# Reading an Antibody Interface on an AsnC Family Protein

The surface of the target covered by this antibody is mixed: parts of two helices supply nonpolar, polar and charged side chains, and nearby loops and strand ends fill the space between them. The target is an AsnC family protein from Roseobacteraceae. The binder is an antibody Fv, a heavy and a light variable domain. Nothing here was measured in a laboratory: the structures and the effects on binding are all computed predictions.

Target sequence: MTCLFVQIRCRPGTAYAVADQIGLREIHSELYSTSGEYDLLLKLYVPEGQDIGRYINENLLDIDGIERTYTTQTYKAF

Starting antibody: VH: QVQLVQSGAEVKKPGASVKVSCKASGYTYKHANIHWVRQAPGQGLEWMGEIKLGKNTTNYNEKFNTRVTMTRDTSTSTVYMELSSLRSEDTAVYYCVLREVTPGGKLLAYWGQGTTVTVSS VL: DIQLTQSPSFLSASVGDRVTITCSASTSLFLLEWYQQKPGKAPKLLIYTASKLASGVPSRFSGSGSGTEFTLTISSLQPEDFATYYCHQSLNSQPTFGQGTKLEIK

The two are predicted to dock like this:
Amino acid sequence: MTCLFVQIRCRPGTAYAVADQIGLREIHSELYSTSGEYDLLLKLYVPEGQDIGRYINENLLDIDGIERTYTTQTYKAF
Amino acid sequence: QVQLVQSGAEVKKPGASVKVSCKASGYTYKHANIHWVRQAPGQGLEWMGEIKLGKNTTNYNEKFNTRVTMTRDTSTSTVYMELSSLRSEDTAVYYCVLREVTPGGKLLAYWGQGTTVTVSS
Amino acid sequence: DIQLTQSPSFLSASVGDRVTITCSASTSLFLLEWYQQKPGKAPKLLIYTASKLASGVPSRFSGSGSGTEFTLTISSLQPEDFATYYCHQSLNSQPTFGQGTKLEIK
């Protein structure tokens, strides 16, 4: 499993609805609301051998309310 | 219209295995998962695991992780739950549950009719 | 694993009563579901995301709460509402159910 952190910017007024859909889809490990330019911080795991970009596109980006995302792939946990 | 049809009742001896089927049809959204939930006589609901229909990936309750296997046959729209090394405390009704999320964020949950598994000597 | 504890475990009430059932979680949740189960039948989804009514569920049912404390309310109990009620969560990839609350006719 590859660990990713995804920052999510939502249209105004949609952040909680986006968070609810992420939760109902059962795709997150952790999910937080955040201050700053992004509204949510998502931690998730991608099965090994999967195309990460395609995985995000198919599982996350069709949620109504998401304007953009910024994905950070991790390498080593300390 | 979503329909979940499970295989019929089973009687097993301790140490045997059981494989329960659940044929799922009529669901329309790509974010659908099948969960398995059991209920022992007079007891509450116990989650056993899930299979994600779009990715054929599984997640099992640690209580059952070495004894449970969930598989899918996409050609027949059927999922299977196999529980091995059966014990008398595995006597329960086993439900498949299809959960899907609409694009608008509405949760739909459909339960099969249940399959009674009896484990006795 | 997240433990869900329902209160009360057993409740006796009359038709027309207002009934409240609580669910306490061992950690903070933002998604909570309520299910109704009648004897010999599969459970039925009533409430999801703590407060949204599932399709076809009568408006006398409502859910509320956040964090660790959640409630299911039936505003005016009907004869068909006598059943066992379960809360449910799916956070952290290990779904759990509450132990159930049996609601019987007084």

The prefixes H: and L: mark the antibody's heavy and light chains, and residues without a prefix belong to the target. Numbers run sequentially along each chain, so they differ from standard antibody numbering.

In the starting model, acidic E26 sat among H:H35, H:K52 and H:R99, with H:E50, a like charge, also close. L24 lay under H:V101, H:L107, L:L31 and L:T49. At one edge H:K30 and H:H31 reached D62, and H:H31 also touched R25. H:K55 met Y55 and N59. Each trial below changed the best design so far, called the parent.

## CDR-H2 and CDR-L1, on two helices

Trial 1 made one substitution in CDR-H2, K to F at position H:55. The lysine had lain against Y55 and hydrogen-bonded to N59. The phenylalanine was predicted to be beneficial, and it became the new parent. It kept the contact with Y55 but gave up the bond to N59. A likely reason is that an aromatic, uncharged side chain suits the tyrosine ring better than a lysine does.

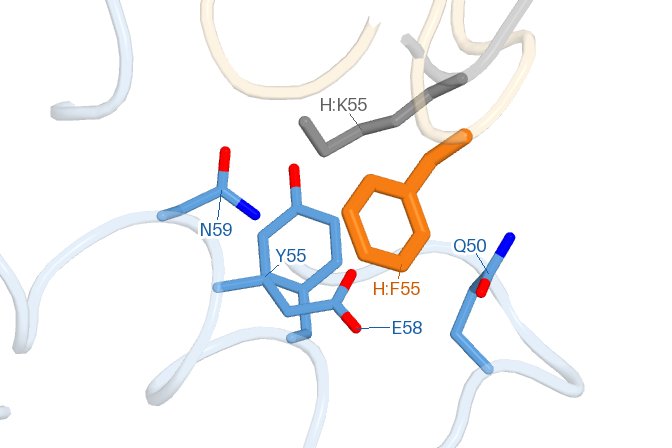
K to F at position H:55, with the old side chain in gray, the new one in orange and target residues Q50, Y55, E58 and N59 in blue. Dashes in these pictures mark polar contacts in a single prediction; the text follows the consensus of the predictions, so the two can differ.

Trial 2 turned to CDR-L1, with L to Y at position L:31. The leucine had rested on D20, G23 and L24. This was a large predicted loss, so the parent stayed. The tyrosine gained hydrogen bonds to the backbone of A19, D20 and G23 but no longer touched L24, and H:N33 lost its hydrogen bond to E26. Perhaps the bulkier, more polar side chain fitted poorly beside L24; the extra hydrogen bonds evidently did not compensate in the prediction.

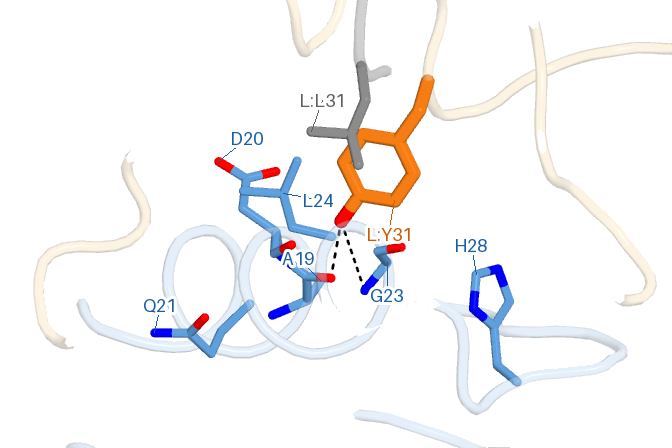
L to Y at position L:31, shown with target residues A19, D20, Q21, G23, L24 and H28.

## Around L24, and back to CDR-H2

Trial 3 combined three substitutions: L to F at position H:107 in CDR-H3, Y to P at position L:48 in the light-chain framework, and S to F at position L:90 in CDR-L3. The first two residues had touched L24, and the serine had touched E26. The trio scored far below the parent, which was kept. H:F107 still met L24, L:P48 only grazed it, and L:F90 shifted from E26 to G23 and L24. Replacing a polar serine beside an acidic residue with an aromatic ring may have hurt, but the three effects cannot be separated.

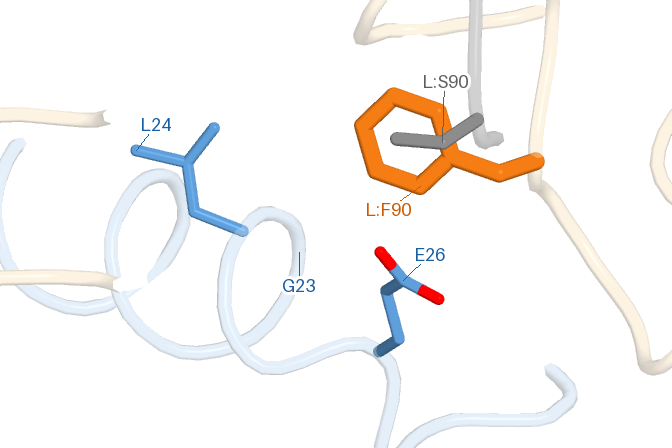
S to F at position L:90, one of the three substitutions, with target residues G23, L24 and E26.

Trial 4 also made three changes, all in the heavy chain: F to K at position H:55 and N to D at position H:56 in CDR-H2, and T to S at position H:102 in CDR-H3. H:F55 had covered Y55, H:N56 had no steady contact, and the backbone of H:T102 had hydrogen-bonded to Q21. The combination was inferior by the score, and the parent was unchanged. H:K55 now only brushed P47 and Q50, while H:D56 and H:S102 made no steady contact. The lost cover over Y55 is a plausible contributor, though not an isolated one.

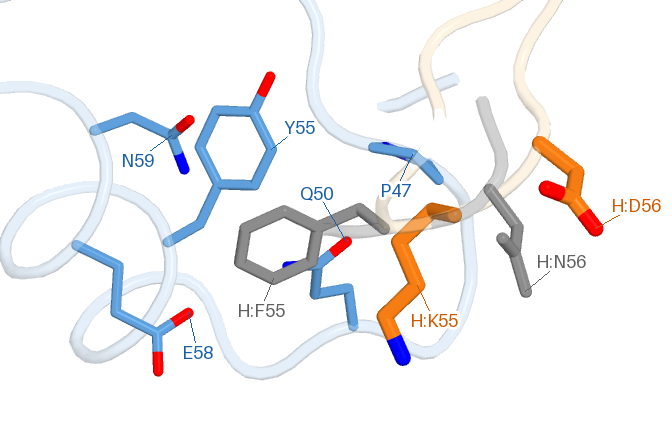
F to K at position H:55 and N to D at position H:56, with target residues P47, Q50, Y55, E58 and N59.

Trial 5 tested V to Y at position H:101, in CDR-H3. The valine had nestled against L24 and R25. The substitution was predicted to destabilize the complex strongly, and the parent was retained. The model of the variant was too uncertain for its new contacts to be read. Tyrosine is much larger than valine, so crowding is a reasonable guess, but no more than that.

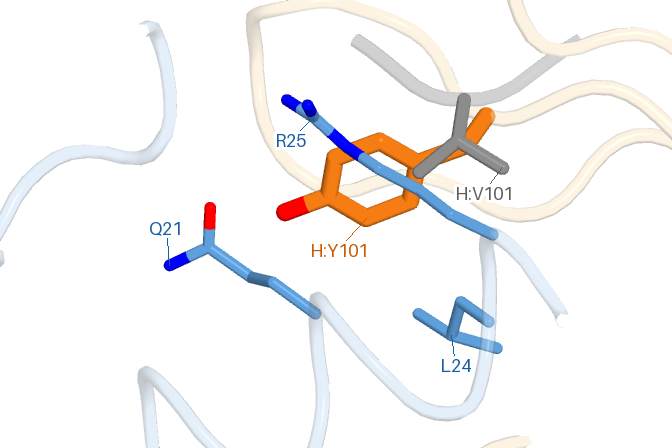
V to Y at position H:101, with target residues Q21, L24 and R25.

## The CDR-H2 tip and the CDR-L1 side chain

Trial 6 returned to CDR-H2 with F to N at position H:55, again replacing the ring that lay on Y55. The asparagine scored below the parent and was not carried forward. It touched P47 instead of Y55. This fits the inference that a nonpolar side chain is favored here over a polar one.

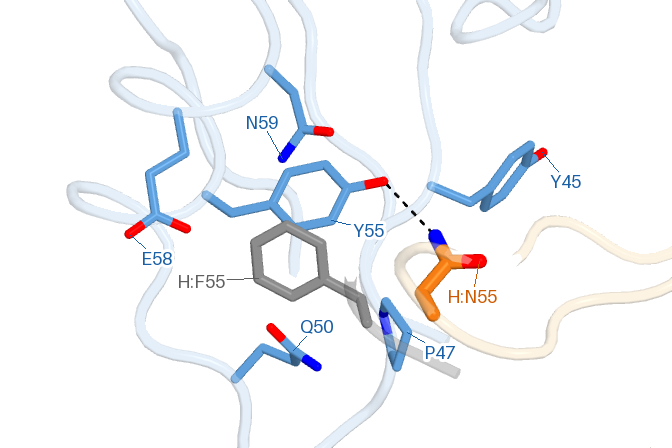
F to N at position H:55, with target residues Y45, P47, Q50, Y55, E58 and N59.

Trial 7 put M in place of L at position L:31, where the leucine touched D20, G23 and L24. The exchange was predicted to be neutral, and the parent stayed in place. The methionine kept all three contacts, and L:K52 gained a salt bridge with D20. Leucine and methionine are both nonpolar and similar in size, which probably explains the tie.

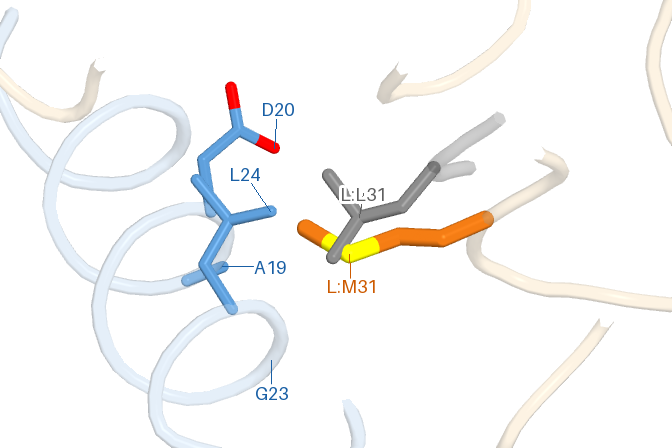
L to M at position L:31, with target residues A19, D20, G23 and L24.

Trial 8 joined T to A at position H:57 in CDR-H2, R to S at position H:99 in CDR-H3, and L to V at position L:31 in CDR-L1. The threonine had touched P47, the arginine had formed a salt bridge with E26, and the leucine had covered D20, G23 and L24. Together they brought a large predicted loss, and the parent remained. No trustworthy arrangement emerged for any of the new side chains. Losing the positive charge opposite E26 is a likely part of the cause, but the trial does not isolate it.

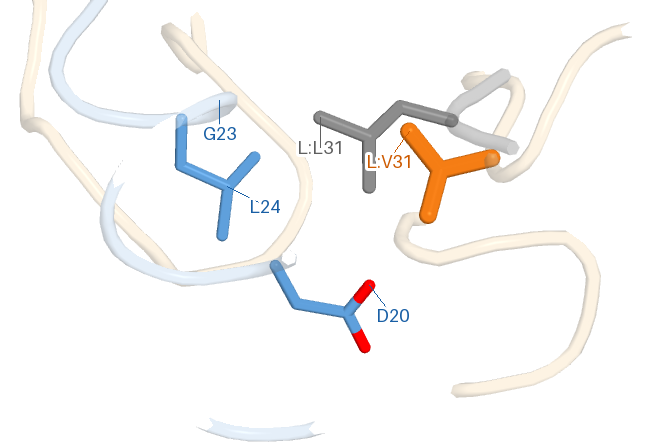
L to V at position L:31, with the variant laid onto the earlier design's pose and target residues D20, G23 and L24 drawn.

Trial 9 made just one of those changes, L to V at position L:31, removing the same leucine from D20, G23 and L24. Alone, it was predicted to be deleterious, though less severely than the trio, so the parent held. The valine reached only G23. L:F30 and L:L91 gained contact with H28, while H:N33 and H:K52 lost hydrogen bonds to E26. The shorter side chain probably covers too little of the helix.

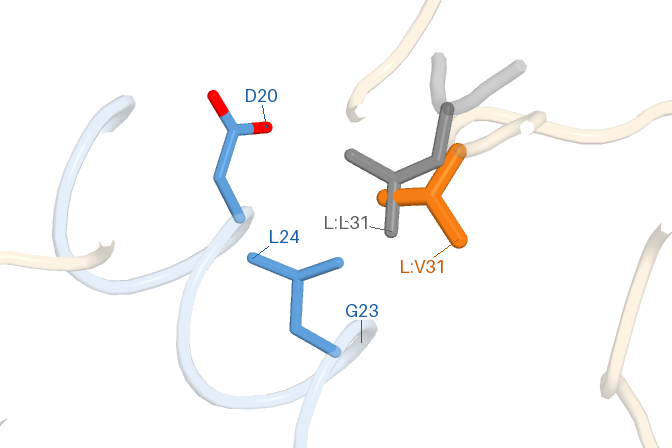
L to V at position L:31 as a single substitution, with target residues D20, G23 and L24.

Trial 10 tried F to I at position H:55, where the phenylalanine met Y55. The score was about level with the parent, which was kept. The isoleucine touched both P47 and Y55, although the backbone hydrogen bond from H:T102 to Q21 disappeared. It seems that a nonpolar side chain can serve here without being aromatic.

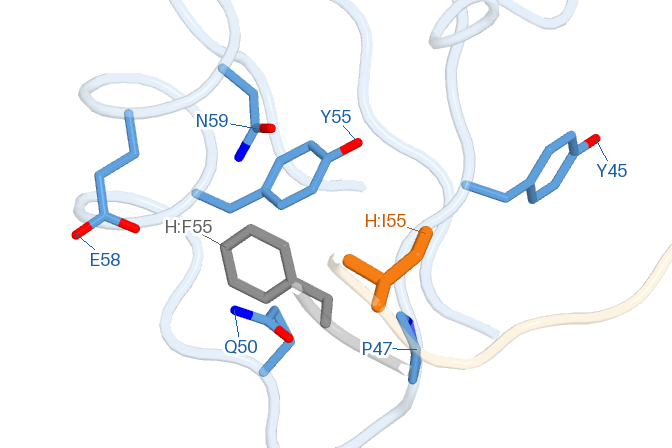
F to I at position H:55, with target residues Y45, P47, Q50, Y55, E58 and N59.

## H:54 and the light-chain approach to E26

Trial 11 moved one residue along CDR-H2, with G to N at position H:54. The glycine had made no steady contact with the target. The asparagine scored above the parent and replaced it. It formed a hydrogen bond to N59, and this new polar contact is the likeliest source of the predicted gain.

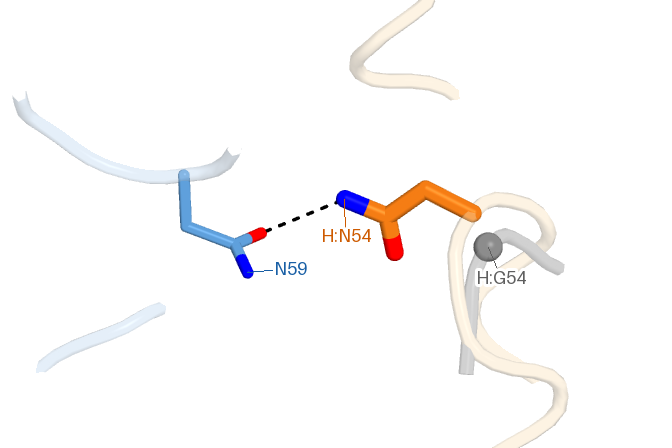
G to N at position H:54, with target residue N59.

Trial 12 introduced S to R at position L:90, in CDR-L3. The serine had touched E26 and hydrogen-bonded to it. The arginine was inferior by the score, leaving the parent as it was. It did form a salt bridge with E26, but H:H31 lost its hydrogen bond to D62, H:F55 its contact with E58, and the backbone of H:T102 its hydrogen bond to Q21. One possible reading is that E26, already paired with H:R99, gained little from another positive charge.

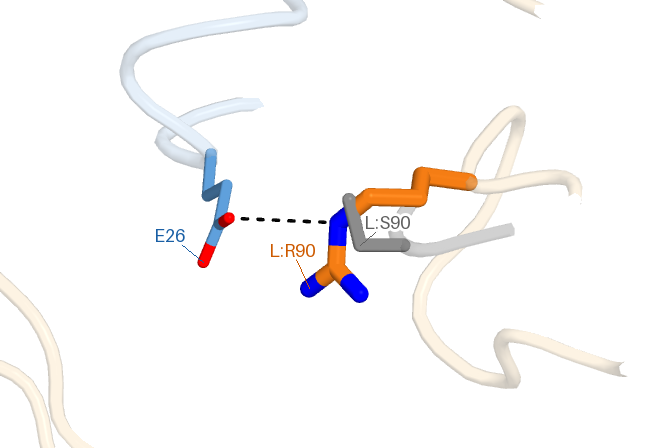
S to R at position L:90, with target residue E26.

Trial 13 combined H to F at position H:31 in CDR-H1, R to Q at position H:99 in CDR-H3, and S to K at position L:90 in CDR-L3. The histidine had hydrogen-bonded to R25 and D62 and also lain against R25 and N59; the arginine and the serine had both engaged E26. The set scored far below the parent and was dropped. The new side chains could not be placed reliably. As in the earlier trio that changed H:R99, the lost charge pairing with E26 may have mattered, but nothing here separates the three.

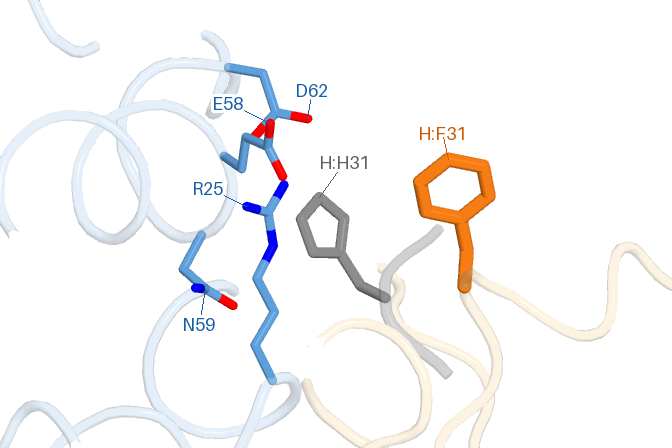
H to F at position H:31, with the variant laid onto the earlier design's pose and target residues R25, E58, N59 and D62 drawn.

Trial 14 changed L to P at position H:107 in CDR-H3, S to N at position L:90 and L to R at position L:91, both in CDR-L3. H:L107 had covered L24, L:S90 had bonded to E26, and L:L91 had lightly touched G23 and H28. The trio was predicted to destabilize the complex markedly, and the parent stood. H:P107 still met L24 and L:N90 still hydrogen-bonded to E26, but L:R91 made no steady contact. The direct contacts do not explain so large a loss.

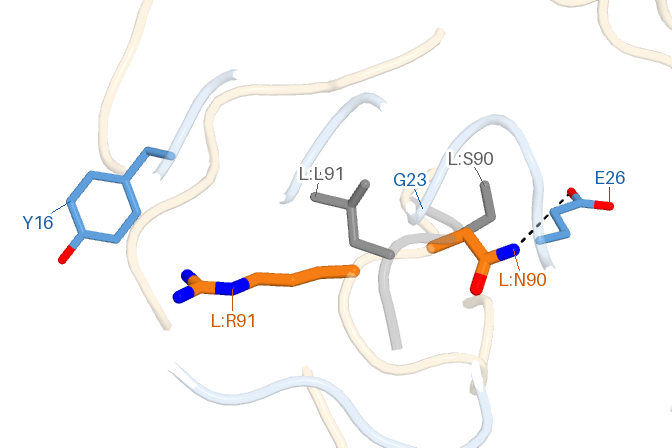
S to N at position L:90 and L to R at position L:91, with the old binder laid onto the new pose and target residues Y16, G23 and E26 drawn.

## From CDR-H1 to CDR-L3, around R25 and H28

Trial 15 brought together H to F at position H:31 in CDR-H1, K to N at position L:52 in CDR-L2, and S to N at position L:93 in CDR-L3. The histidine had bonded to R25 and D62, the lysine had merely brushed D20, and the serine had no steady contact. The trio gave a large predicted gain and became the new parent. H:F31 now covered R25, I27 and N59. L:N93 hydrogen-bonded to H28 and to the backbone of H28 and S29, while L:N52 touched nothing steadily. The new contacts at H:31 and L:93 plausibly helped, but the trial does not divide the credit.

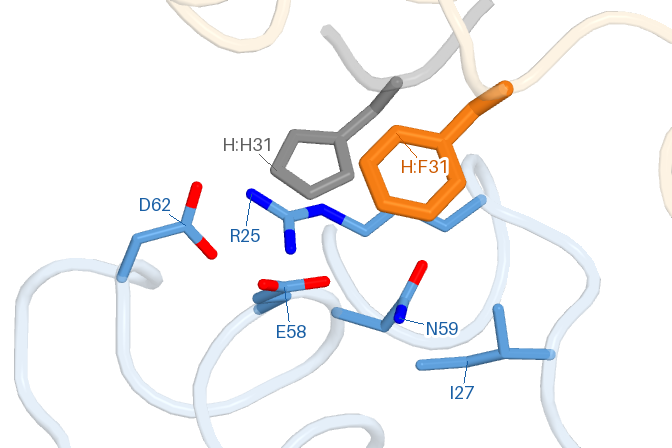
H to F at position H:31, with target residues R25, I27, E58, N59 and D62.

Trial 16 altered one of those positions again, N to K at position L:93. The asparagine had held H28 and the backbone of S29. The lysine was predicted to be strongly deleterious, and the parent was kept. It made no steady contact at all. The lost hydrogen bonds are the probable reason, which suggests that the asparagine matters in this design.

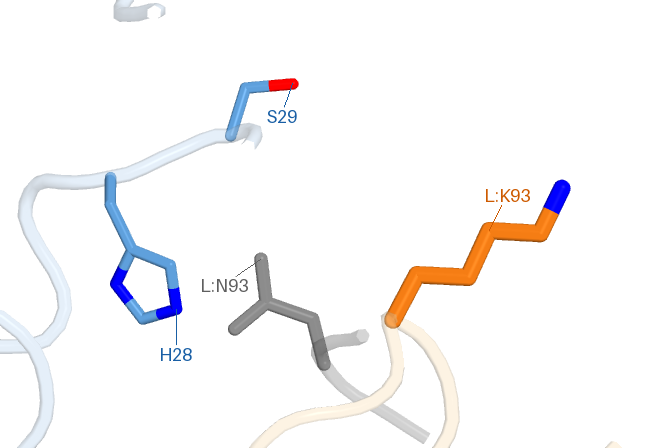
N to K at position L:93, with target residues H28 and S29.

Trial 17 replaced three aromatic residues: F to V at position H:31, F to L at position H:55, and F to L at position L:30 in CDR-L1. They had covered, in turn, R25, I27 and N59; P47 and Y55; and A19, D20 and G23. The combination scored far below the parent, which was retained. H:V31 kept only R25, H:L55 kept both its partners, and L:L30 lost G23. L:N93 also lost its hydrogen bonds to H28 and to the backbone of S29. Reduced nonpolar cover from the smaller side chains is a fair inference, but no single change can be blamed.

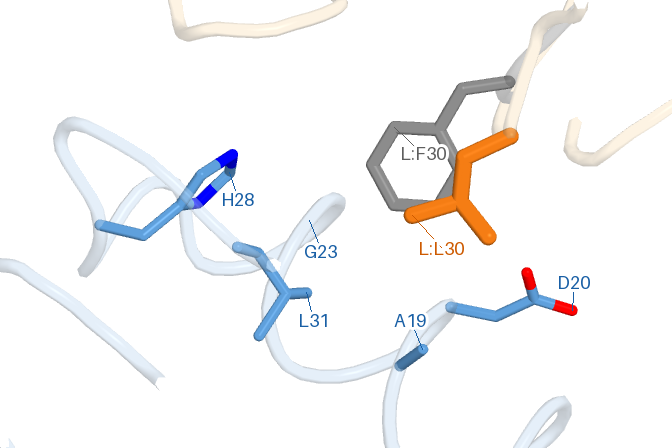
F to L at position L:30, with target residues A19, D20, G23, H28 and L31.

Trial 18 substituted N to L at position H:54. In this parent the asparagine only skimmed Y55, without the steady bond to N59 modelled earlier. The leucine brought a large predicted loss, and the parent was not replaced. It lay against E58, while H:N33 lost its contacts with E26 and H:F31 its contact with I27. A nonpolar side chain beside an acidic residue is a poor match, which may be part of the reason.

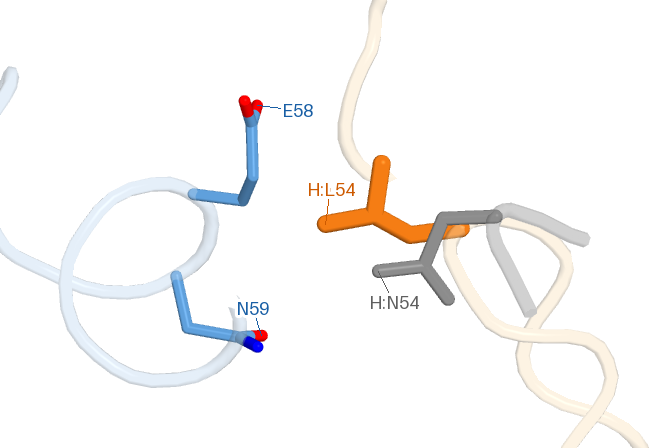
N to L at position H:54, with the old binder laid onto the new pose and target residues E58 and N59 drawn.

## The resulting design

The best design was therefore the parent set in trial 15. It carried H:F31, H:N54, H:F55, L:N52 and L:N93, and its predicted gain over the starting antibody was large.

Final antibody: VH: QVQLVQSGAEVKKPGASVKVSCKASGYTYKFANIHWVRQAPGQGLEWMGEIKLNFNTTNYNEKFNTRVTMTRDTSTSTVYMELSSLRSEDTAVYYCVLREVTPGGKLLAYWGQGTTVTVSS VL: DIQLTQSPSFLSASVGDRVTITCSASTSLFLLEWYQQKPGKAPKLLIYTASNLASGVPSRFSGSGSGTEFTLTISSLQPEDFATYYCHQSLNNQPTFGQGTKLEIK

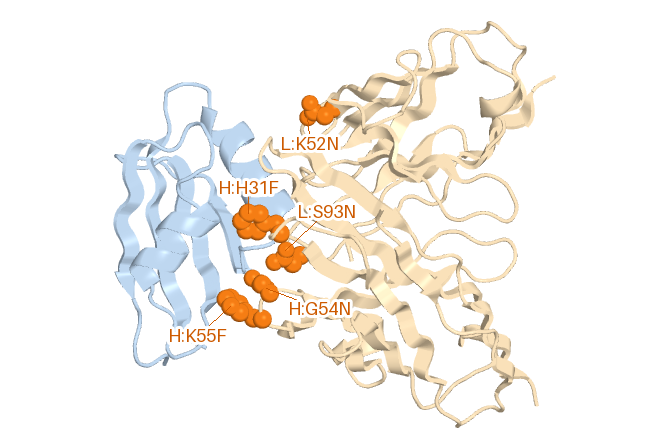
The whole final complex, with the target in pale blue, the binder in pale orange and the side chains that differ from the start as orange spheres.

## What this target wants from a binder

The predictions favor a nonpolar side chain at H:55, facing Y55 and P47. Phenylalanine and isoleucine scored alike, while asparagine and lysine did worse, though lysine's return came alongside other changes. At H:54 a small polar asparagine was preferred to both glycine and leucine, even though its bond to N59 was not steady in every model.

Over the helix bearing D20, G23 and L24, L:31 favors leucine or methionine; valine appears too short and tyrosine unsuitable. H:V101 is best left small, since tyrosine there cost a great deal.

E26 calls for positive and polar partners. Keeping H:R99 looks prudent, because both trios that lost it fared badly, but neither isolates its role. At L:90, serine is the safest choice: arginine alone scored worse despite its salt bridge, and the other replacements were tested only in losing combinations. The same caution applies to replacing H:L107.

Near H28 and S29, L:93 favors asparagine, whose hydrogen bonds lysine did not replace. Phenylalanine at H:31 belongs to the best design and covers R25, I27 and N59, but it also appeared in a losing trio, so its own share remains unknown, as does that of L:N52.

The broad lesson is to match nonpolar side chains to Y55 and L24, to keep polar or positive groups near E26, and not to assume that an added hydrogen bond or salt bridge will improve predicted binding if it disturbs the contacts around it.